The target is a YtkA-like domain-containing protein from Bacillaceae.

Target sequence: MEVISTNTKSKDQDISMTLHHSVKNQDIYVECIVTPNFKFKENSKAKKEGEGQVIVYVDNKKWGSFAKGAFILKGVPKGEHILTVKLLHNDETEYGVEQTIQVEI

Starting minibinder: QEEEEEDEKELIEFLKNRFKFLIKKAKKSTSKQAKKIVKEYLKYKIKILEELGEENELVKQLIAEIEKELKKLQ

Folding the sequences together gives this model.
């Protein structure tokens, strides 16, 4: 089942995020492509442009954070949910880039 | 231990299906611009797979498949 995701550009329009997902049972498989020249890295005290990770919310509640471009949200309750993925710098400040998708479990 | 390996296998399979869909679209197009976009996407997919773990045999296999397809798009 194909779901169309929307792109949200950063304030300076240099970094963009594209999401693809698939639902299998109660798990959501996510591919997160961040361009250009972005590298997923674990958090640190120093902010470095072009590096960071994502934080994921389900129904406006934090689900988890990921320092990689593919991951699984395991055990999502049945029903309709809003998934929000935000791009963060290494120090957890926001790039201002996010994507919101609707999923049904 | 087996559950974590199954999760990794399922995630890699998801990424493989995304790759196959992208290649199918690229083969239908004669546009140079569309092929350039597909090549860029495939390079980013390799980066995503490298982040999952280059030691994983399934990751290595999928990267090799993507690199093979990149050569065909020349």
């Amino acid at each position: 089942m194909e779901v169309i995701s929307t792109n949200t550009k950063s304030k300076d329009q240099d970094i963009s995020m594209t999401l693809h997902h698939s639902v299998k049972n109660q798990d959501i498989y996510v591919e997160c492509i961040v361009t250009p020249n972005f590298k997923f890295k674990e958090n640190s005290k120093a902010k470095k442009e072009g590096e960071g990770q994502v934080i994921v919310y389900v129904d406006n509640k934090k689900w988890g954070s990921f320092a990689k471009g593919a991951f699984i949200l395991k055990g999502v309750p049945k029903g309709e949910h809003i998934l929000t993925v935000k791009l963060l710098h290494n120090d957890e400040t926001e790039y201002g880039v996010e994507q919101t998708i609707q999923v049904e479990i | 231990q087996e559950e974590e390996e199954e999760d990794e296998k399922e995630l890699i399979e998801f990424l493989k299906n995304r790759f196959k869909f992208l290649i199918k679209k690229a083969k239908k197009s004669t546009s140079k611009q569309a092929k350039k976009i597909v090549k860029e996407y495939l390079k980013y997919k390799i980066k995503i797979l490298e982040e999952l773990g280059e030691e994983n045999e399934l990751v290595k296999q999928l990267i090799a498949e993507i690199e093979k397809e990149l050569k065909k798009l020349q």

All structures and binding changes here come from a model's prediction of each variant's interface, not from measurement.

The first candidate is Leu15Asn, in the binder's first helix, where the leucine rests against the target's Glu31 and Ala70. The result is a large predicted loss, and the starting design remains the parent. The model cannot place the variant on the target with confidence. A polar amide probably makes a poor substitute for a hydrophobic side chain lying against these strands.

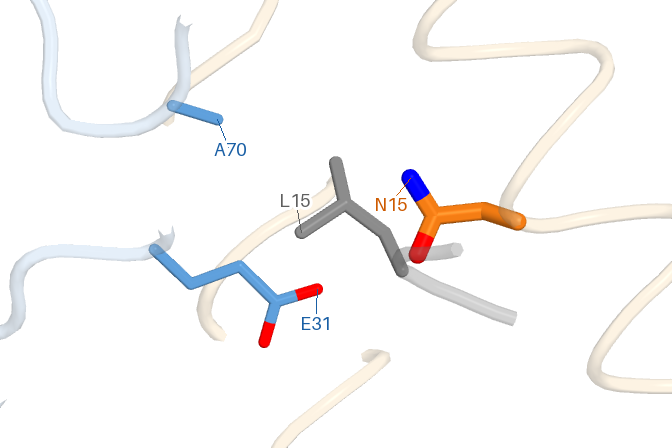
Leu15Asn beside target Glu31 and Ala70, with the old side chain in gray, the new one in orange and target residues in blue. In every panel, a dashed line is a polar contact in that particular model; the text goes by what most predictions agree on, which may be fewer bonds.

Ile37Thr changes a residue in the second helix that has no consistent contact with the target. Predicted binding is improved, and this candidate becomes the parent. The threonine makes no lasting contact either, although binder Arg18 now lies against target Glu31. The benefit seems indirect, and the contacts do not establish its cause.

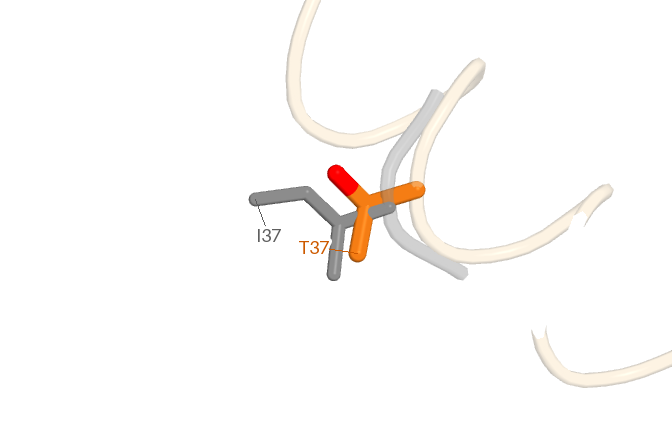
Ile37Thr, with no target residue near enough to be drawn.

Next is Lys45Arg, at a second-helix lysine that forms a salt bridge with target Glu31. The edit is expected to hurt considerably and is dropped. Arginine keeps the bridge and presses against Glu31, but binder Leu11, Arg18 and Ile48 lose their packing with target Tyr29, Glu31 and Ala70, respectively. The broader guanidinium group may unsettle the surrounding fit even though the charge is the same.

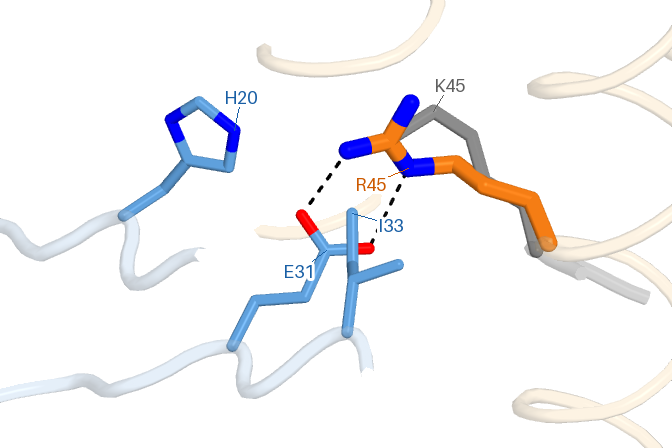
Lys45Arg with target His20, Glu31 and Ile33.

Asp7Ser alters a first-helix aspartate that sits against target Ile72 and Lys74, forming a salt bridge with the lysine while lying near the target's negatively charged Asp27. Predicted binding is reduced, so the parent stands. Serine offers only a hydrogen bond to Lys74. The salt bridge and packing appear to be worth more than any relief from repulsion by Asp27.

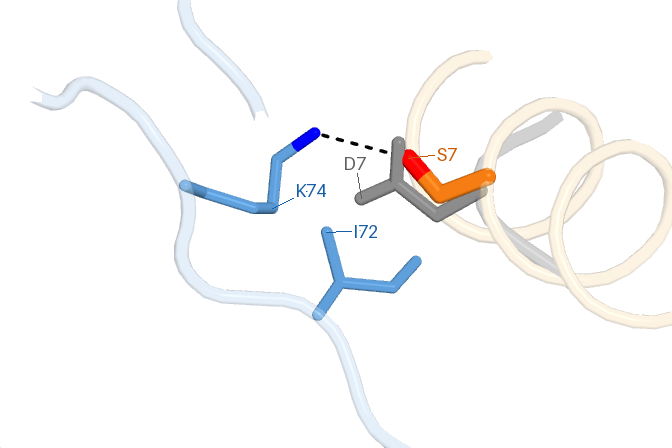
Asp7Ser next to target Ile72 and Lys74.

Arg18Glu reverses a charge in the first helix. The arginine touches target His20 and Glu31, with a hydrogen bond to the former and a salt bridge to the latter. This is a predicted loss and is not carried forward. Glutamate preserves the packing and hydrogen bond with His20 but puts a negative charge beside Glu31, and that repulsion is the likely cost.

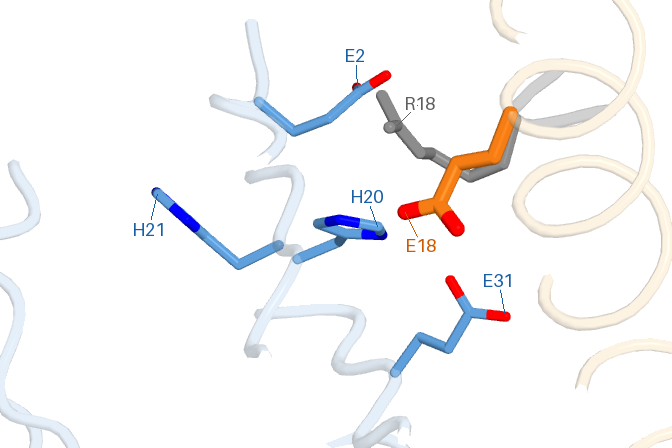
Arg18Glu among target Glu2, His20, His21 and Glu31.

Lys45Ile replaces the binder lysine that pairs with target Glu31 with a branched hydrophobic residue. Predicted binding is essentially unchanged, and the parent keeps its lysine. Isoleucine only grazes target Glu31 and Ile33, while binder Tyr41 gains hydrogen bonds to target His20 and Glu31 and packs against the latter. Binder Leu11, Leu15 and Glu51 lose contact with target Tyr29, Glu31 and Lys68, respectively. The new Tyr41 interactions may offset these losses and the missing salt bridge.

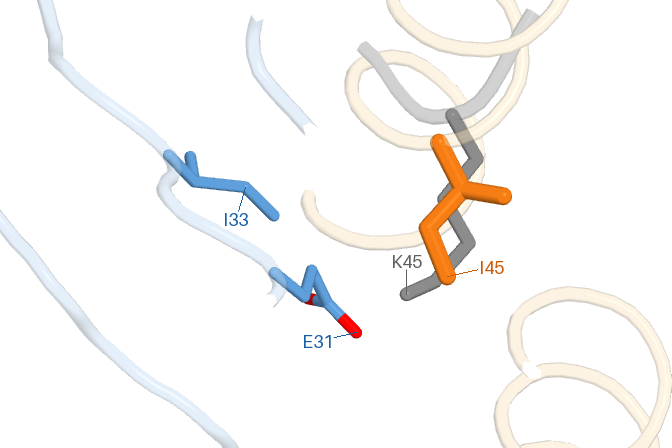
Lys45Ile with target Glu31 and Ile33.

Leu15Asn comes up again, now on the parent carrying Thr37, where the leucine still meets target Glu31 and Ala70. Predicted binding is sharply reduced, and the edit is discarded. Once more, no reliable bound arrangement emerges. The same result in both backgrounds strengthens the inference that this spot needs nonpolar packing.

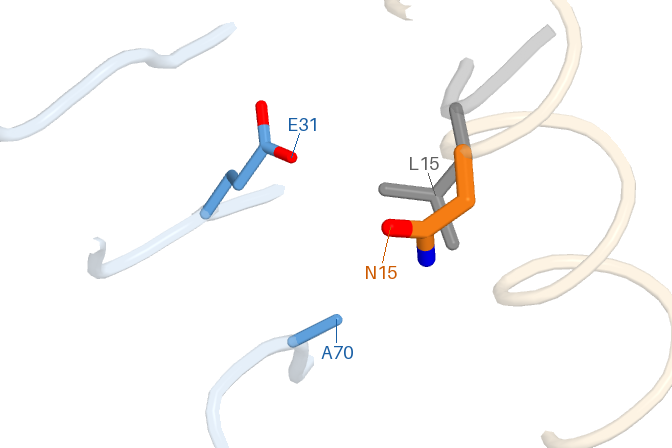
Leu15Asn near target Glu31 and Ala70.

Leu52Tyr puts an aromatic ring at a second-helix position where leucine only brushes target Lys68 and Ala70. A large predicted loss follows, and the leucine stays. Tyrosine lies against Lys68 and hydrogen-bonds to the Ala70 backbone, and binder Tyr44 gains a hydrogen bond to the backbone of target Val34. However, binder Arg18 and Ile48 no longer pack against target Glu31 and Ala70, respectively. The larger ring may make its contacts by displacing more useful ones.

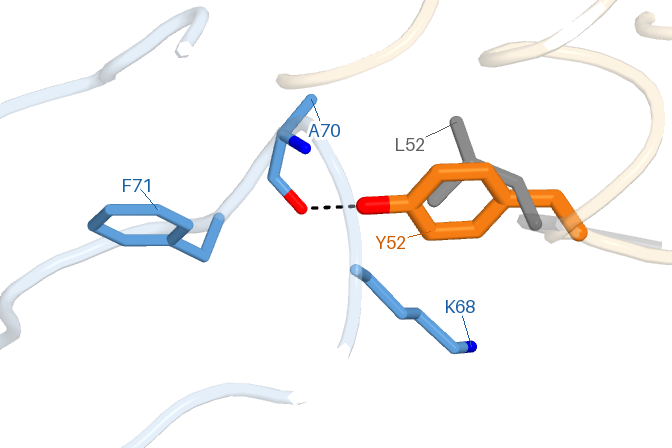
Leu52Tyr beside target Lys68, Ala70 and Phe71.

Arg18Ala trims the binder side chain that hydrogen-bonds to target His20 and pairs with target Glu31. The edit is expected to make little difference and is not adopted. Those interactions disappear, and the alanine's backbone forms a hydrogen bond with target Glu2. Taken with Arg18Glu, this suggests that the arginine is dispensable, and that glutamate's penalty comes from adding a repulsive charge.

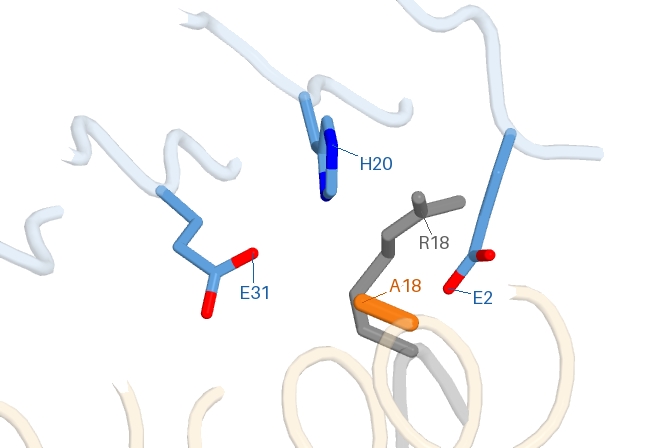
Arg18Ala with target Glu2, His20 and Glu31.

The next candidate, Phe14Arg, changes a first-helix ring that spreads across target His21, Ser22, Tyr29, Val30 and Glu31. Predicted binding is greatly reduced, and the parent is retained. The model finds no convincing placement for this variant. A flexible, charged chain probably cannot reproduce the ring's broad contact with the strands, even with Glu31 nearby as a possible partner.

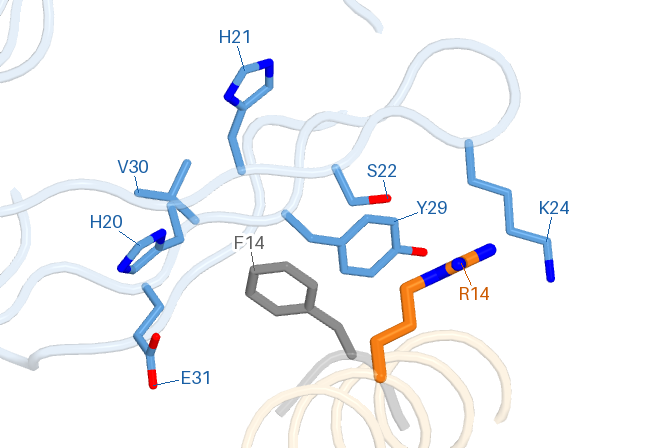
Phe14Arg, overlaid on the parent's pose, with target His20, His21, Ser22, Lys24, Tyr29, Val30 and Glu31.

Tyr44Lys replaces a second-helix tyrosine that leans on target Ile33 and Thr35. This edit is expected to help, and it joins Thr37 in the new parent. Lysine keeps both contacts and adds hydrogen bonds to the backbone of target Val34 and Phe38. Its hydrocarbon stem likely supplies the packing while its amino group reaches backbone carbonyls where the strand gives way to a loop.

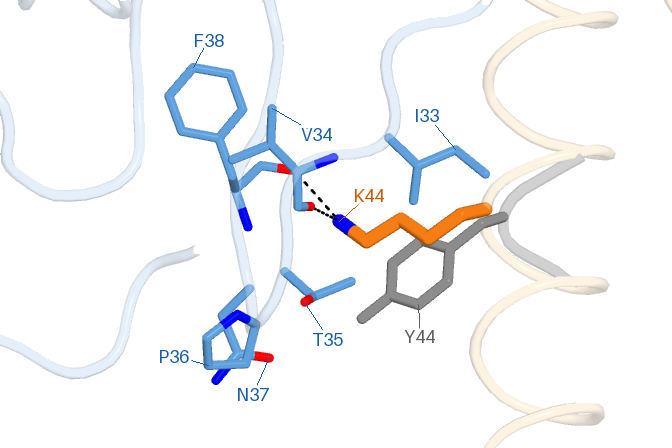
Tyr44Lys along target Ile33, Val34, Thr35, Pro36, Asn37 and Phe38.

Asp7Tyr returns to the binder aspartate that touches target Ile72 and forms a salt bridge with target Lys74. The predicted loss is large, so the aspartate remains. Tyrosine contacts both residues and hydrogen-bonds to the Ile72 backbone, but the bridge is gone. Binder Glu10 gains a hydrogen bond to target Tyr29 and stops packing against target Lys24, while binder Leu11 loses Tyr29. As with serine, the missing charge probably matters, and the added bulk may also shift the helix.

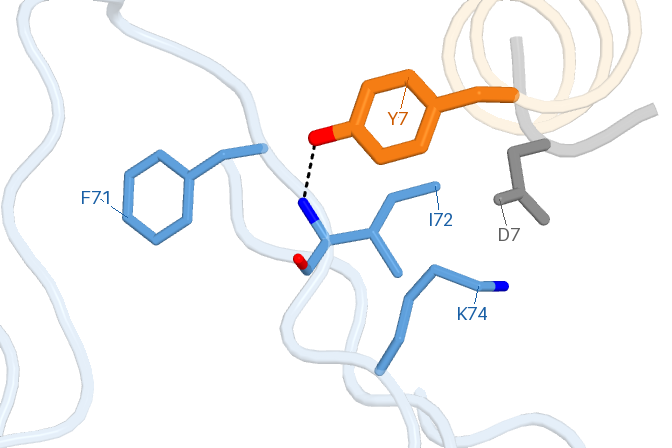
Asp7Tyr with target Phe71, Ile72 and Lys74.

In Leu11Met, the original first-helix leucine nestles among target Tyr29, Ala70, Phe71 and Ile72. The edit is expected to hurt substantially and is left behind. Methionine reaches the same residues, and binder Phe14 and Tyr41 pick up contacts with target His20 and Thr35, respectively, but binder Lys44 loses its hydrogen bond to target Val34. These changes do not readily explain so large an effect. Leucine's branched shape may fit this hydrophobic patch better than a more flexible chain.

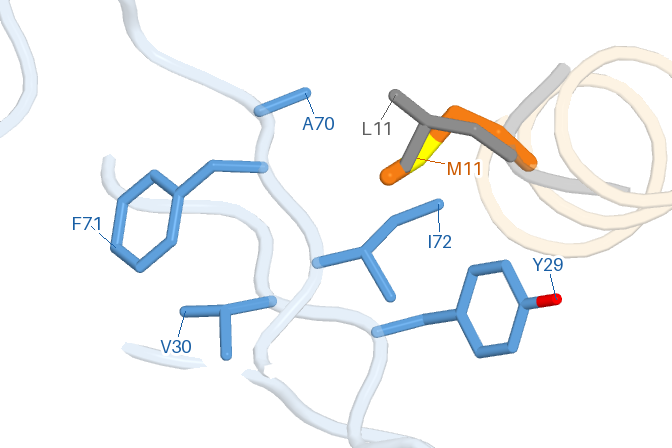
Leu11Met among target Tyr29, Val30, Ala70, Phe71 and Ile72.

Phe14Leu puts an aliphatic side chain in place of the binder ring that covers target His21, Ser22 and Tyr29 through Glu31. The outcome is a large predicted loss, and phenylalanine is kept. As with arginine, the model cannot settle on a binding position. Hydrophobicity alone seems insufficient here, which points to the ring's size and flatness.

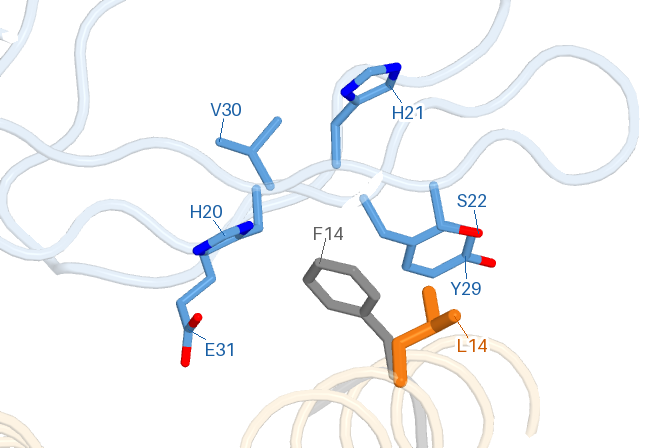
Phe14Leu, overlaid on the parent's pose, with target His20, His21, Ser22, Tyr29, Val30 and Glu31.

Lys45Val shortens the binder lysine that, in the current parent, pairs with target Glu31 and rests on target Ile33. Predicted binding is much reduced, and the candidate is set aside. Valine scarcely reaches Glu31, though binder Tyr41 gains packing and a hydrogen bond there. Binder Glu10 and Leu11 lose their packing with target Lys24 and Tyr29, respectively, and binder Asp7 is no longer near target Asp27. Isoleucine is tolerated with several of the same changes, so the missing bridge is not a sufficient explanation. Valine may be too short to fill the space, although the two edits also have different parents.

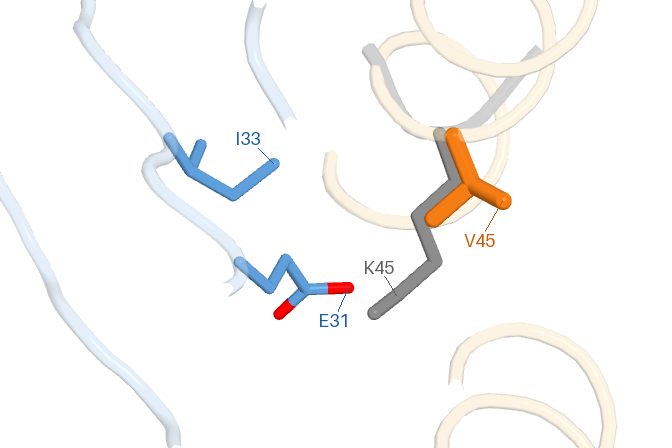
Lys45Val with target Glu31 and Ile33.

Glu51Asp removes a methylene from a second-helix glutamate that hydrogen-bonds to the backbone of Gly69 in a target loop. Predicted binding is about the same, and the parent is kept. Aspartate makes no persistent contact with the target, presumably because of its shorter reach, which suggests that the hydrogen bond contributes little.

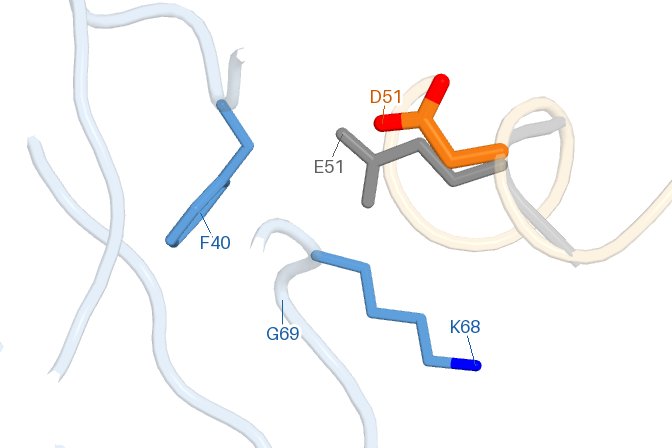
Glu51Asp near target Phe40, Lys68 and Gly69.

The best design overall is Ile37Thr/Tyr44Lys, with a large predicted gain over the start and a confidently modelled interface.

Final sequence: QEEEEEDEKELIEFLKNRFKFLIKKAKKSTSKQAKKTVKEYLKKKIKILEELGEENELVKQLIAEIEKELKKLQ

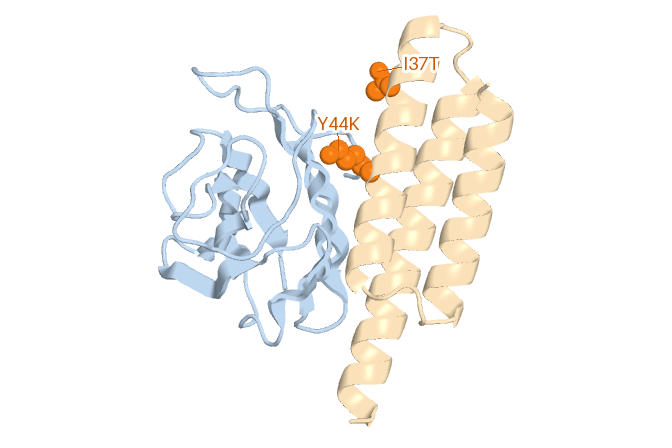
The whole final complex, with the target in pale blue, the binder in pale orange and the changed side chains, Thr37 and Lys44, as orange spheres.

Against this target, the predictions favor a closely fitted hydrophobic face on the binder's first helix. That means leucine at 11 against target Tyr29 and Ala70 through Ile72, phenylalanine at 14 across the strands bearing target His21 and Tyr29, and leucine at 15 against target Glu31 and Ala70. Every replacement tried at these positions brings a large predicted loss, including the hydrophobic ones. Beside this face, the predictions favor an acidic residue at 7 to pair with target Lys74. Position 18 accepts arginine or alanine, but a negative charge there, next to target Glu31, is disfavored.

On the second helix, the predictions favor lysine at 44, which can both pack against target Ile33 and Thr35 and donate hydrogen bonds to the nearby backbone. They also prefer threonine to isoleucine at 37, away from direct contact. Position 45 suits lysine and tolerates isoleucine in the one background tried, whereas arginine and valine are best avoided. Either acidic residue serves at 51, while a bulky tyrosine at 52 is expected to hurt despite the contacts it adds.